Binding the ATP synthase epsilon chain with a small helical protein

The site on the bacterial ATP synthase epsilon chain posed a problem of mixed chemistry. Its strands and helices offered aromatic and aliphatic side chains interspersed with charges of both signs, so a partner had to cover oily surface while accommodating charged groups that are costly to take out of water. All structures and binding outcomes described here were predicted by computation, and none came from an assay.

The target sequence was: MNLKIFLPSQVLMEEKVSKIVAEGAEGSFGLLPGHIDFTTALVPGLLAIFSTKGQKELLAIDEGVLVKRGPDVWISTRNAVRNTDLGRAKHLVEEQFKTLDEREKMARSATAKLEADIIRRFMELKKNV

The starting binder, 63 residues long, was: GITYEDVEEALKELPYSKDPEEALEAVMRAIAMALSNLTREQIKKIAVFVERFEELYEEKEKQ

Folding the sequences together gives this model.
């Protein structure tokens, strides 16, 4: 599976993985290459990825959307932290991501119009008039 | 700023793309940029929209 993780301002990672374990709105789930196409909302929680070479990485990941289509998996999330351990990841999720959601809602207005223009520019990259 | 309606508009353009993987990736980047302005409930609705338009895109591609 080809995994890409997007943050609001950057691409966090692009890697080939053999398994993903994530926290969805309806509970924890796992993805393997042969899994059917799948789309779900993510909640603040842990993301475990397993490389095709057997290496494991644990991330703390915030709210977002996961899409699996064929060999491709895309995750869009408000925030994520790579290369962490279980204790630090749990701390980030509980103390920062779940708390920051309320603060971000309150602080969001100042930059929102600029971001809307950026999204529209991306969608205009279609080849057609 | 980037609102639920802005993301919804972007998703409606997905079926008209000439390159489905590039189009879906661009939509996912757009969603990431909008996430700071969305509620948890709006994020859930976006996931449903992505799934629905992805299905419609598959059907159009076969035609």
């Amino acid at each position: 599976m080809n995994l890409k993780i997007f943050l609001p301002s950057q691409v966090l990672m692009e890697e080939k993985v053999s398994k993903i374990v994530a926290e969805g709105a309806e509970g924890s789930f796992g993805l393997l290459p042969g899994h059917i196409d799948f789309t779900t909302a993510l909640v603040p929680g842990l993301l475990a990825i397993f490389s095709t070479k057997g290496q494991k990485e644990l991330l703390a990941i915030d709210e977002g959307v996961l899409v699996k289509r064929g060999p491709d998996v895309w995750i869009s999330t408000r925030n994520a932290v790579r290369n962490t351990d279980l204790g630090r990841a749990k701390h980030l999720v509980e103390e920062q991501f779940k708390t920051l959601d309320e603060r971000e809602k309150m602080a969001r207005s100042a930059t929102a119009k600029l971001e809307a223009d950026i999204i529209r520019r991306f969608m205009e990259l279609k080849k057609n008039v | 700023g980037i609102t639920y309606e802005d993301v919804e508009e972007a998703l409606k353009e997905l079926p008209y793309s000439k390159d489905p993987e590039e189009a879906l990736e661009a939509v996912m980047r757009a969603i990431a940029m909008a996430l700071s302005n969305l509620t948890r409930e709006q994020i859930k609705k976006i996931a449903v929209f992505v799934e629905r338009f992805e299905e419609l895109y598959e059907e159009k591609e076969k035609q």

The binder's second helix lay across the target's strands, with its Met28 against target Phe6, Val65, Val67, Trp74 and Ile75. Each mutant of the binder was compared with the incumbent, the best design up to that point.

The first mutant changed aspartate 6 to glutamate, glutamate 13 to threonine and asparagine 37 to aspartate, and the predicted effect was binding neither stronger nor weaker. None of these positions held the target firmly before or after, which may explain the tolerance, although the binder shifted.

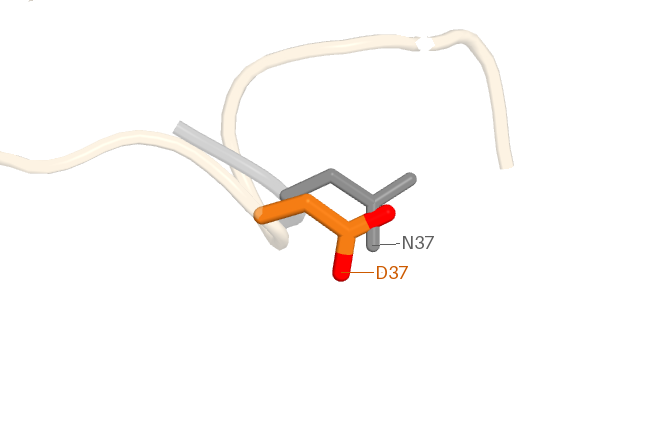
Asparagine 37 to aspartate, with the old binder overlaid on the new pose, the old side chain gray and the new orange; target residues, blue in these close-ups, are too distant to appear. Each close-up shows one of several predicted models, with close polar atoms joined by dashes; the discussion ignores those that don't recur across predictions.

With arginine 40 to glutamate and lysine 44 to tyrosine, the mutant compared unfavorably with the incumbent in prediction. Arg40 had formed a salt bridge with target Glu63, whereas glutamate set one negative charge beside another. Tyr44 settled against target Ala25 and Ala41, apparently without compensating.

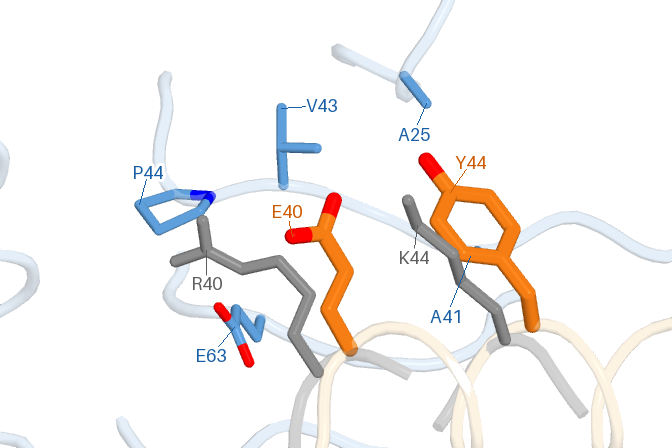
Arginine 40 to glutamate and lysine 44 to tyrosine, with target Ala25, Ala41 and Glu63.

The computed effect of isoleucine 43 to leucine, glutamate 58 to glutamine and glutamate 61 to leucine was detrimental. Ile43 had rested on target Glu63 and Gly64, and Glu58 had paired with target Arg69, which Glu61 only grazed. The mutant could not be placed reliably, leaving the cause uncertain.

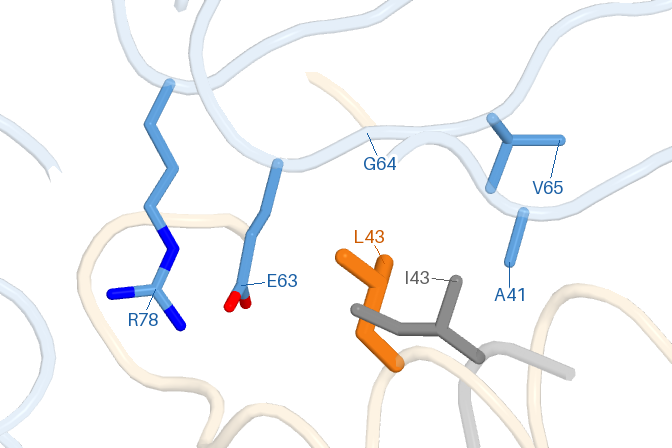
Isoleucine 43 to leucine, with target Glu63, Gly64 and Val65.

In simulations, the mutant with glutamate 13 to glutamine and methionine 33 to tryptophan was predicted to bind less favorably than the incumbent. Met33 had lain against target Ile118, but the bulkier ring merely brushed target Pro8. The binder moved, and its Glu25 lost hold of target Trp74. Position 13 again lacked a steady partner.

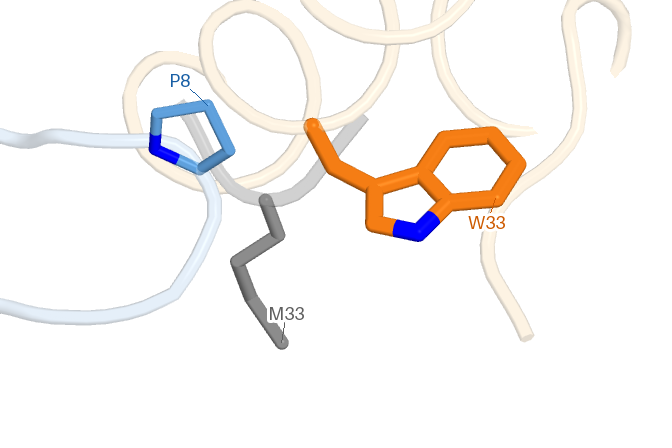
Methionine 33 to tryptophan, old binder overlaid on the new pose, with target Pro8.

Changing leucine 35 to valine, arginine 40 to glutamine and valine 50 to asparagine was expected to weaken the complex greatly. No dependable pose emerged. The changes shortened a side chain covering target Gly64 and Ser76 through Arg78, removed the charge facing target Glu63, and put an amide where valine had met target Thr39; any could have contributed.

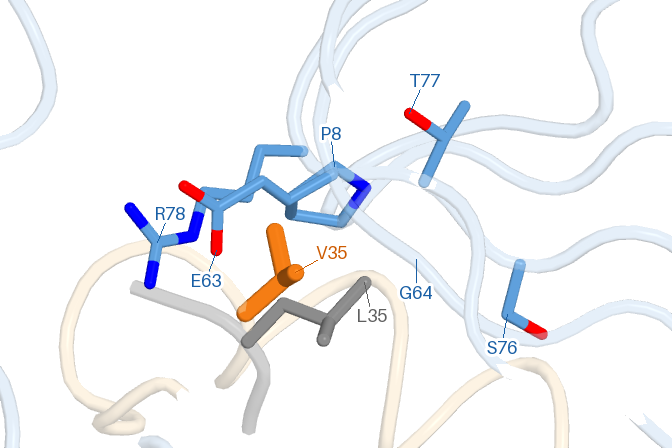
Leucine 35 to valine, overlaid on the earlier pose, with target Gly64, Ser76, Thr77 and Arg78.

Relative to the incumbent, leucine 24 to glutamate with glutamate 25 to aspartate sharply weakened the predicted association. Leu24 had leaned on target Arg69 and Trp74, while Glu25 had engaged target Lys4, Phe6 and Trp74. Replacing hydrocarbon with charge beside the tryptophan was a plausible cause, but the mutant's placement was too uncertain to tell.

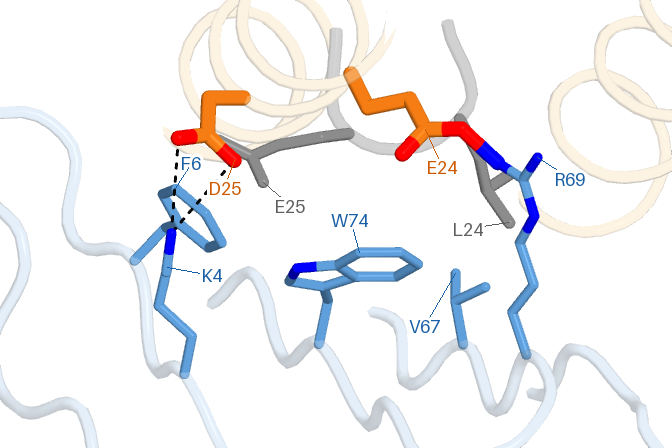
Leucine 24 to glutamate and glutamate 25 to aspartate, with target Lys4, Phe6, Arg69 and Trp74.

The likely effect of glutamate 8 to leucine, glutamate 21 to valine and glutamate 54 to valine was much stronger predicted binding, and this mutant became the incumbent. Position 8, previously idle, now met Leu114 and Ile118 on the target's helix. Position 21 traded an unfavorable approach to target Asp72 for packing against target Arg69 and Trp74. Position 54, formerly marginal, rested against target Asp37 and Arg69.

The binder also shifted, bringing its Tyr4 and Glu5 onto target Thr111, with a hydrogen bond from Tyr4 to target Glu115. Exchanging poorly placed carboxylates for hydrocarbon probably made burial easier, though no single change could be credited.

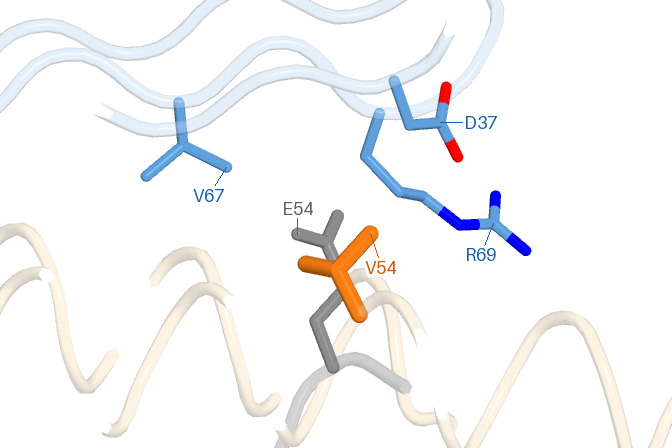
Glutamate 54 to valine, old binder overlaid on the new pose, with target Asp37, Val67 and Arg69.

With glutamate 25 to aspartate, isoleucine 43 to arginine and glutamate 58 to aspartate, the prediction fell far below the new incumbent. Asp25 kept the polar bonds to target Lys4 and Trp74 but lost the aromatic packing. Arg43 paired with target Glu63 and Asp101 while approaching the like-charged target Arg78, and Asp58 paired with target Arg69. The new salt bridges apparently did not offset a shift that pulled binder Tyr4 and Glu5 away.

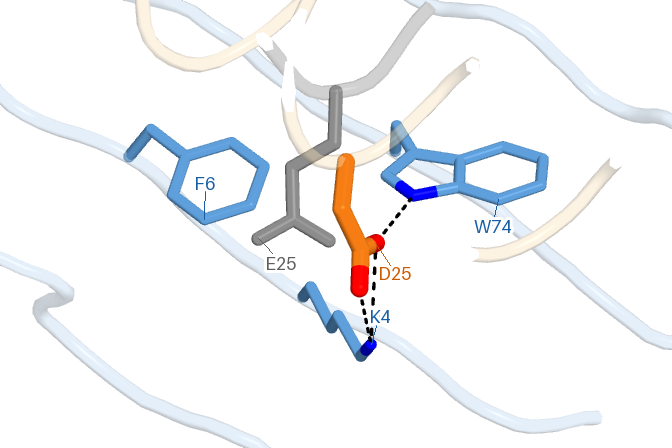
Glutamate 25 to aspartate, old binder overlaid on the new pose, with target Lys4, Phe6 and Trp74.

The modelled effect of tyrosine 4 to alanine with leucine 35 to valine was severely detrimental. Alanine lost the tyrosine's hold on target Thr111 and Glu115, and valine kept target Thr77 and Arg78 but no longer reached Gly64 or Ser76. The binder shifted and its first helix shed further contacts, suggesting that at least one position needed its larger side chain.

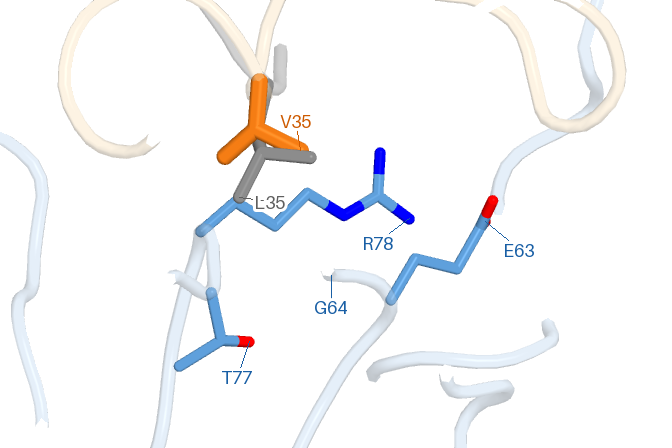
Leucine 35 to valine, old binder overlaid on the new pose, with target Gly64, Thr77 and Arg78.

In simulations, the mutant with glutamate 58 to glutamine and glutamate 59 to lysine was expected to bind about as favorably as the incumbent. Gln58 stayed against target Asp37 without the former like-charge pairing, and position 59 remained peripheral. Relieving that repulsion brought no evident net gain.

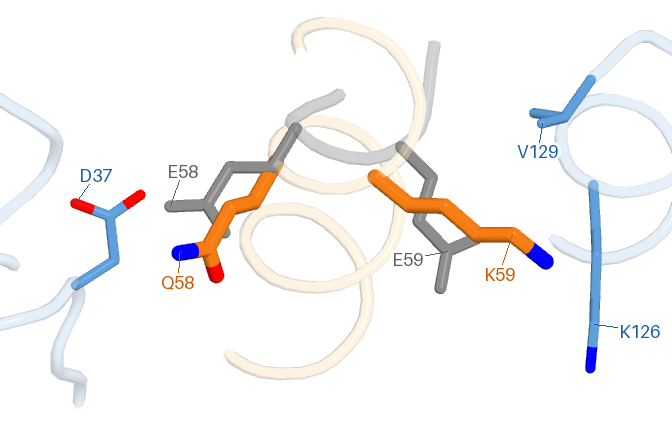
Glutamate 58 to glutamine and glutamate 59 to lysine, with target Asp37, Lys126 and Val129.

Changing lysine 12 to glutamate and glutamate 25 to aspartate was expected to leave the complex essentially unchanged. Glu12 gained a salt bridge with target Arg121 but approached target Asp117, exchanging one repulsion for another. Asp25 again kept its polar bonds while losing packing, so this shortening could be tolerated and need not have caused the earlier losses.

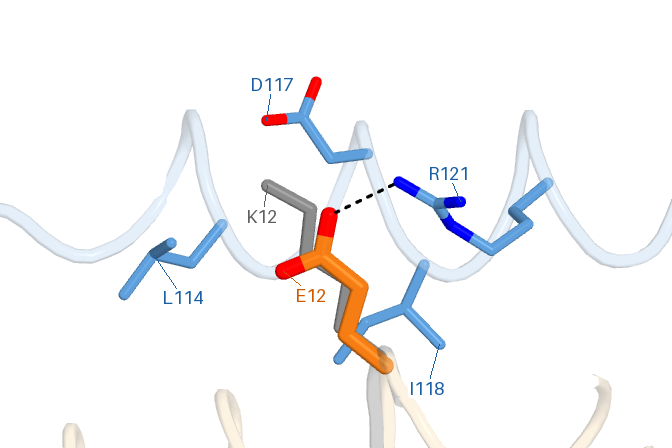
Lysine 12 to glutamate, with target Asp117, Ile118 and Arg121.

Relative to the incumbent, glutamate 9 to aspartate, serine 36 to arginine and tyrosine 57 to phenylalanine scarcely altered the predicted association. Asp9 drew back from target Leu114, while Arg36 reached target Pro8 and made a backbone hydrogen bond with target Arg103. Phe57 still lay against target Arg69 without tyrosine's hydrogen bond, suggesting that the hydroxyl was dispensable.

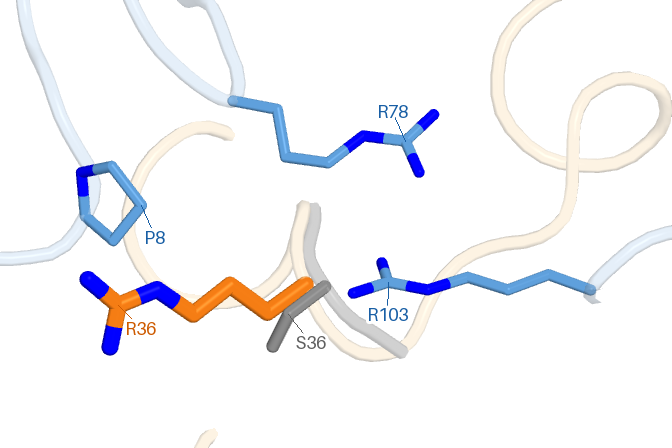
Serine 36 to arginine, with target Pro8, Arg78 and Arg103.

The likely effect of arginine 40 to tyrosine, glutamine 42 to serine and phenylalanine 53 to asparagine was weaker predicted binding. Tyr40 replaced the salt bridge to target Glu63 with packing, Asn53 lost the phenylalanine's contact with target Phe122, and position 42 stayed unengaged. Either loss might have driven the accompanying shift, which detached binder Tyr4 and Glu5.

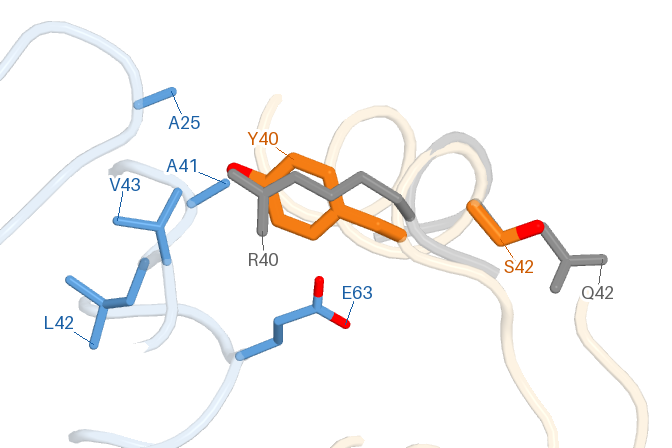
Arginine 40 to tyrosine and glutamine 42 to serine, old binder overlaid on the new pose, with target Ala41, Val43 and Glu63.

With leucine 8 to valine and lysine 44 to leucine, the mutant was predicted to be worse than the incumbent. Val8 still touched target Leu114 and Ile118, and position 44 remained marginal near target Ala41. Valine may have filled the space less well or suited the helix less, but the contacts gave no clear explanation.

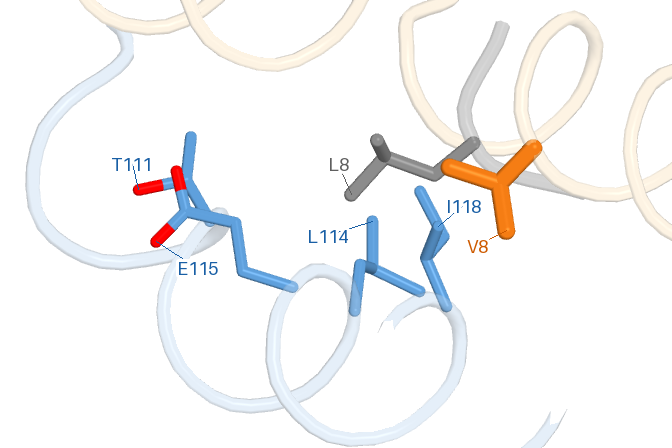
Leucine 8 to valine, with target Leu114 and Ile118.

The computed effect of leucine 56 to glutamine with glutamate 61 to leucine was neutral. Gln56 kept target Phe122 and Lys126 while losing Leu125, and Leu61 gave up a salt bridge with target Arg69. This end of the third helix therefore seemed forgiving.

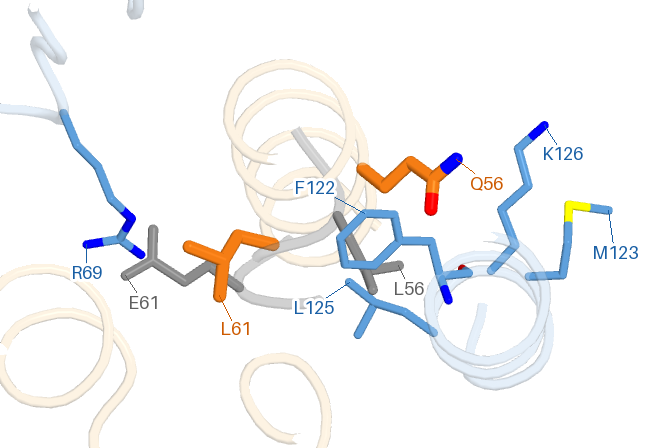
Leucine 56 to glutamine and glutamate 61 to leucine, with target Arg69, Phe122, Leu125 and Lys126.

In simulations, the mutant with isoleucine 31 to valine and leucine 35 to glutamate was predicted to bind far less favorably than the incumbent. Val31 retained target Ser76. Glu35, like valine before it, lost target Gly64 and Ser76, and it formed no salt bridge with the neighboring target Arg78. The spot appeared to need nonpolar bulk more than a complementary charge.

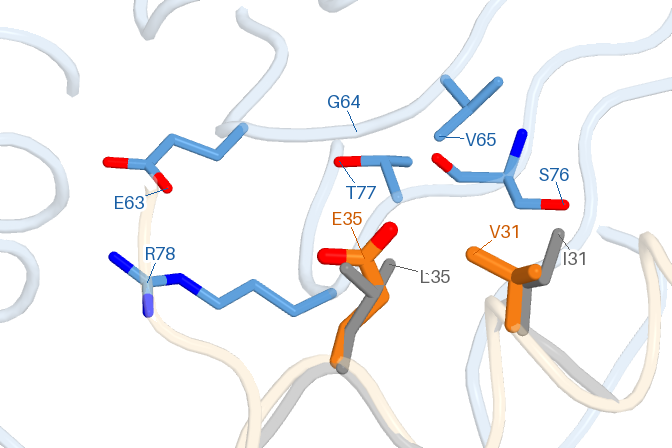
Leucine 35 to glutamate and isoleucine 31 to valine, with target Gly64, Ser76, Thr77 and Arg78.

Changing leucine 35 to methionine and tyrosine 57 to methionine was expected to strengthen the complex, and this mutant became the incumbent. Met35 preserved all of leucine's packing and added a backbone hydrogen bond with target Arg78, perhaps because its flexible side chain let the helix settle. Met57 stayed against target Arg69 without the hydrogen bond. Their separate contributions were not resolved.

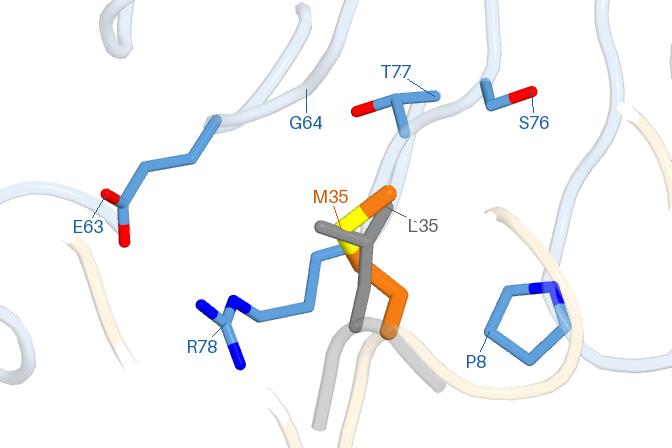
Leucine 35 to methionine, with target Gly64, Ser76, Thr77 and Arg78.

Relative to that incumbent, lysine 12 to tryptophan, glutamate 13 to tyrosine and serine 36 to glutamate left the predicted association much the same. Trp12 spread over target Asp117, Ile118 and Arg121 without lysine's repulsion, and Glu36 reached target Pro8, but Tyr13 forfeited a salt bridge with target Arg121. Gains and losses may have cancelled.

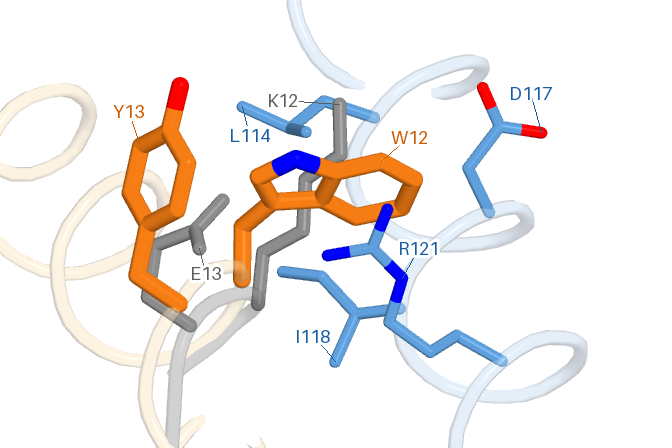
Lysine 12 to tryptophan and glutamate 13 to tyrosine, with target Asp117, Ile118 and Arg121.

The best design overall carried Leu8, Val21, Met35, Val54 and Met57. It was predicted to bind far better than the starting binder, through a confidently modelled interface.

Its sequence was: GITYEDVLEALKELPYSKDPVEALEAVMRAIAMAMSNLTREQIKKIAVFVERFVELMEEKEKQ

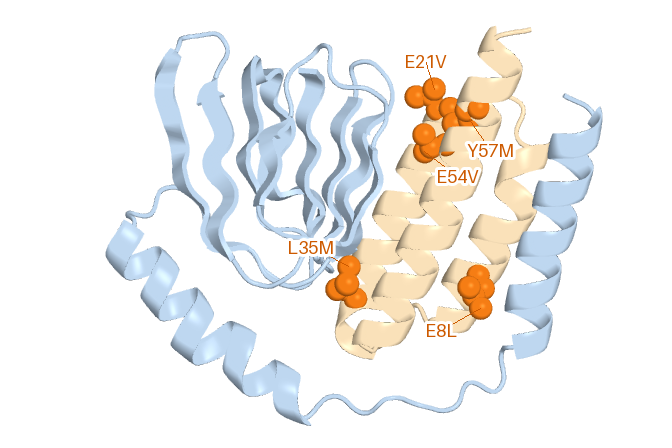
The final complex, target pale blue and binder pale orange, with the side chains that differ from the start as orange spheres.

The predictions favored a binder that covered both the target's strands and its helix. On the strands, binder Met28 and Ala32 formed a core, unchanged throughout, around target Phe6 and Ser76. Nonpolar binder residues 21 and 24 suited target Trp74, positions 54 and 57 accepted hydrocarbon near target Asp37 and Arg69, and position 35 favored leucine or methionine against target Gly64 and Ser76 through Arg78. On the helix, the favored designs set binder Tyr4 against target Thr111 and Glu115, Leu8 against target Leu114 and Ile118, and Phe53 against target Phe122.

Charge was favored where it had a clear partner, with an acid at binder position 25 for target Lys4 and arginine at 40 for target Glu63, while positions 12, 36, 56, 58 and 61 tolerated variety. Subject to the caution that changes always came in groups, the predictions argued against valine or glutamate at binder position 35, replacing Arg40 or Ile43, shrinking Tyr4 or Leu8, and leaving unpaired carboxylates against the target's nonpolar surface.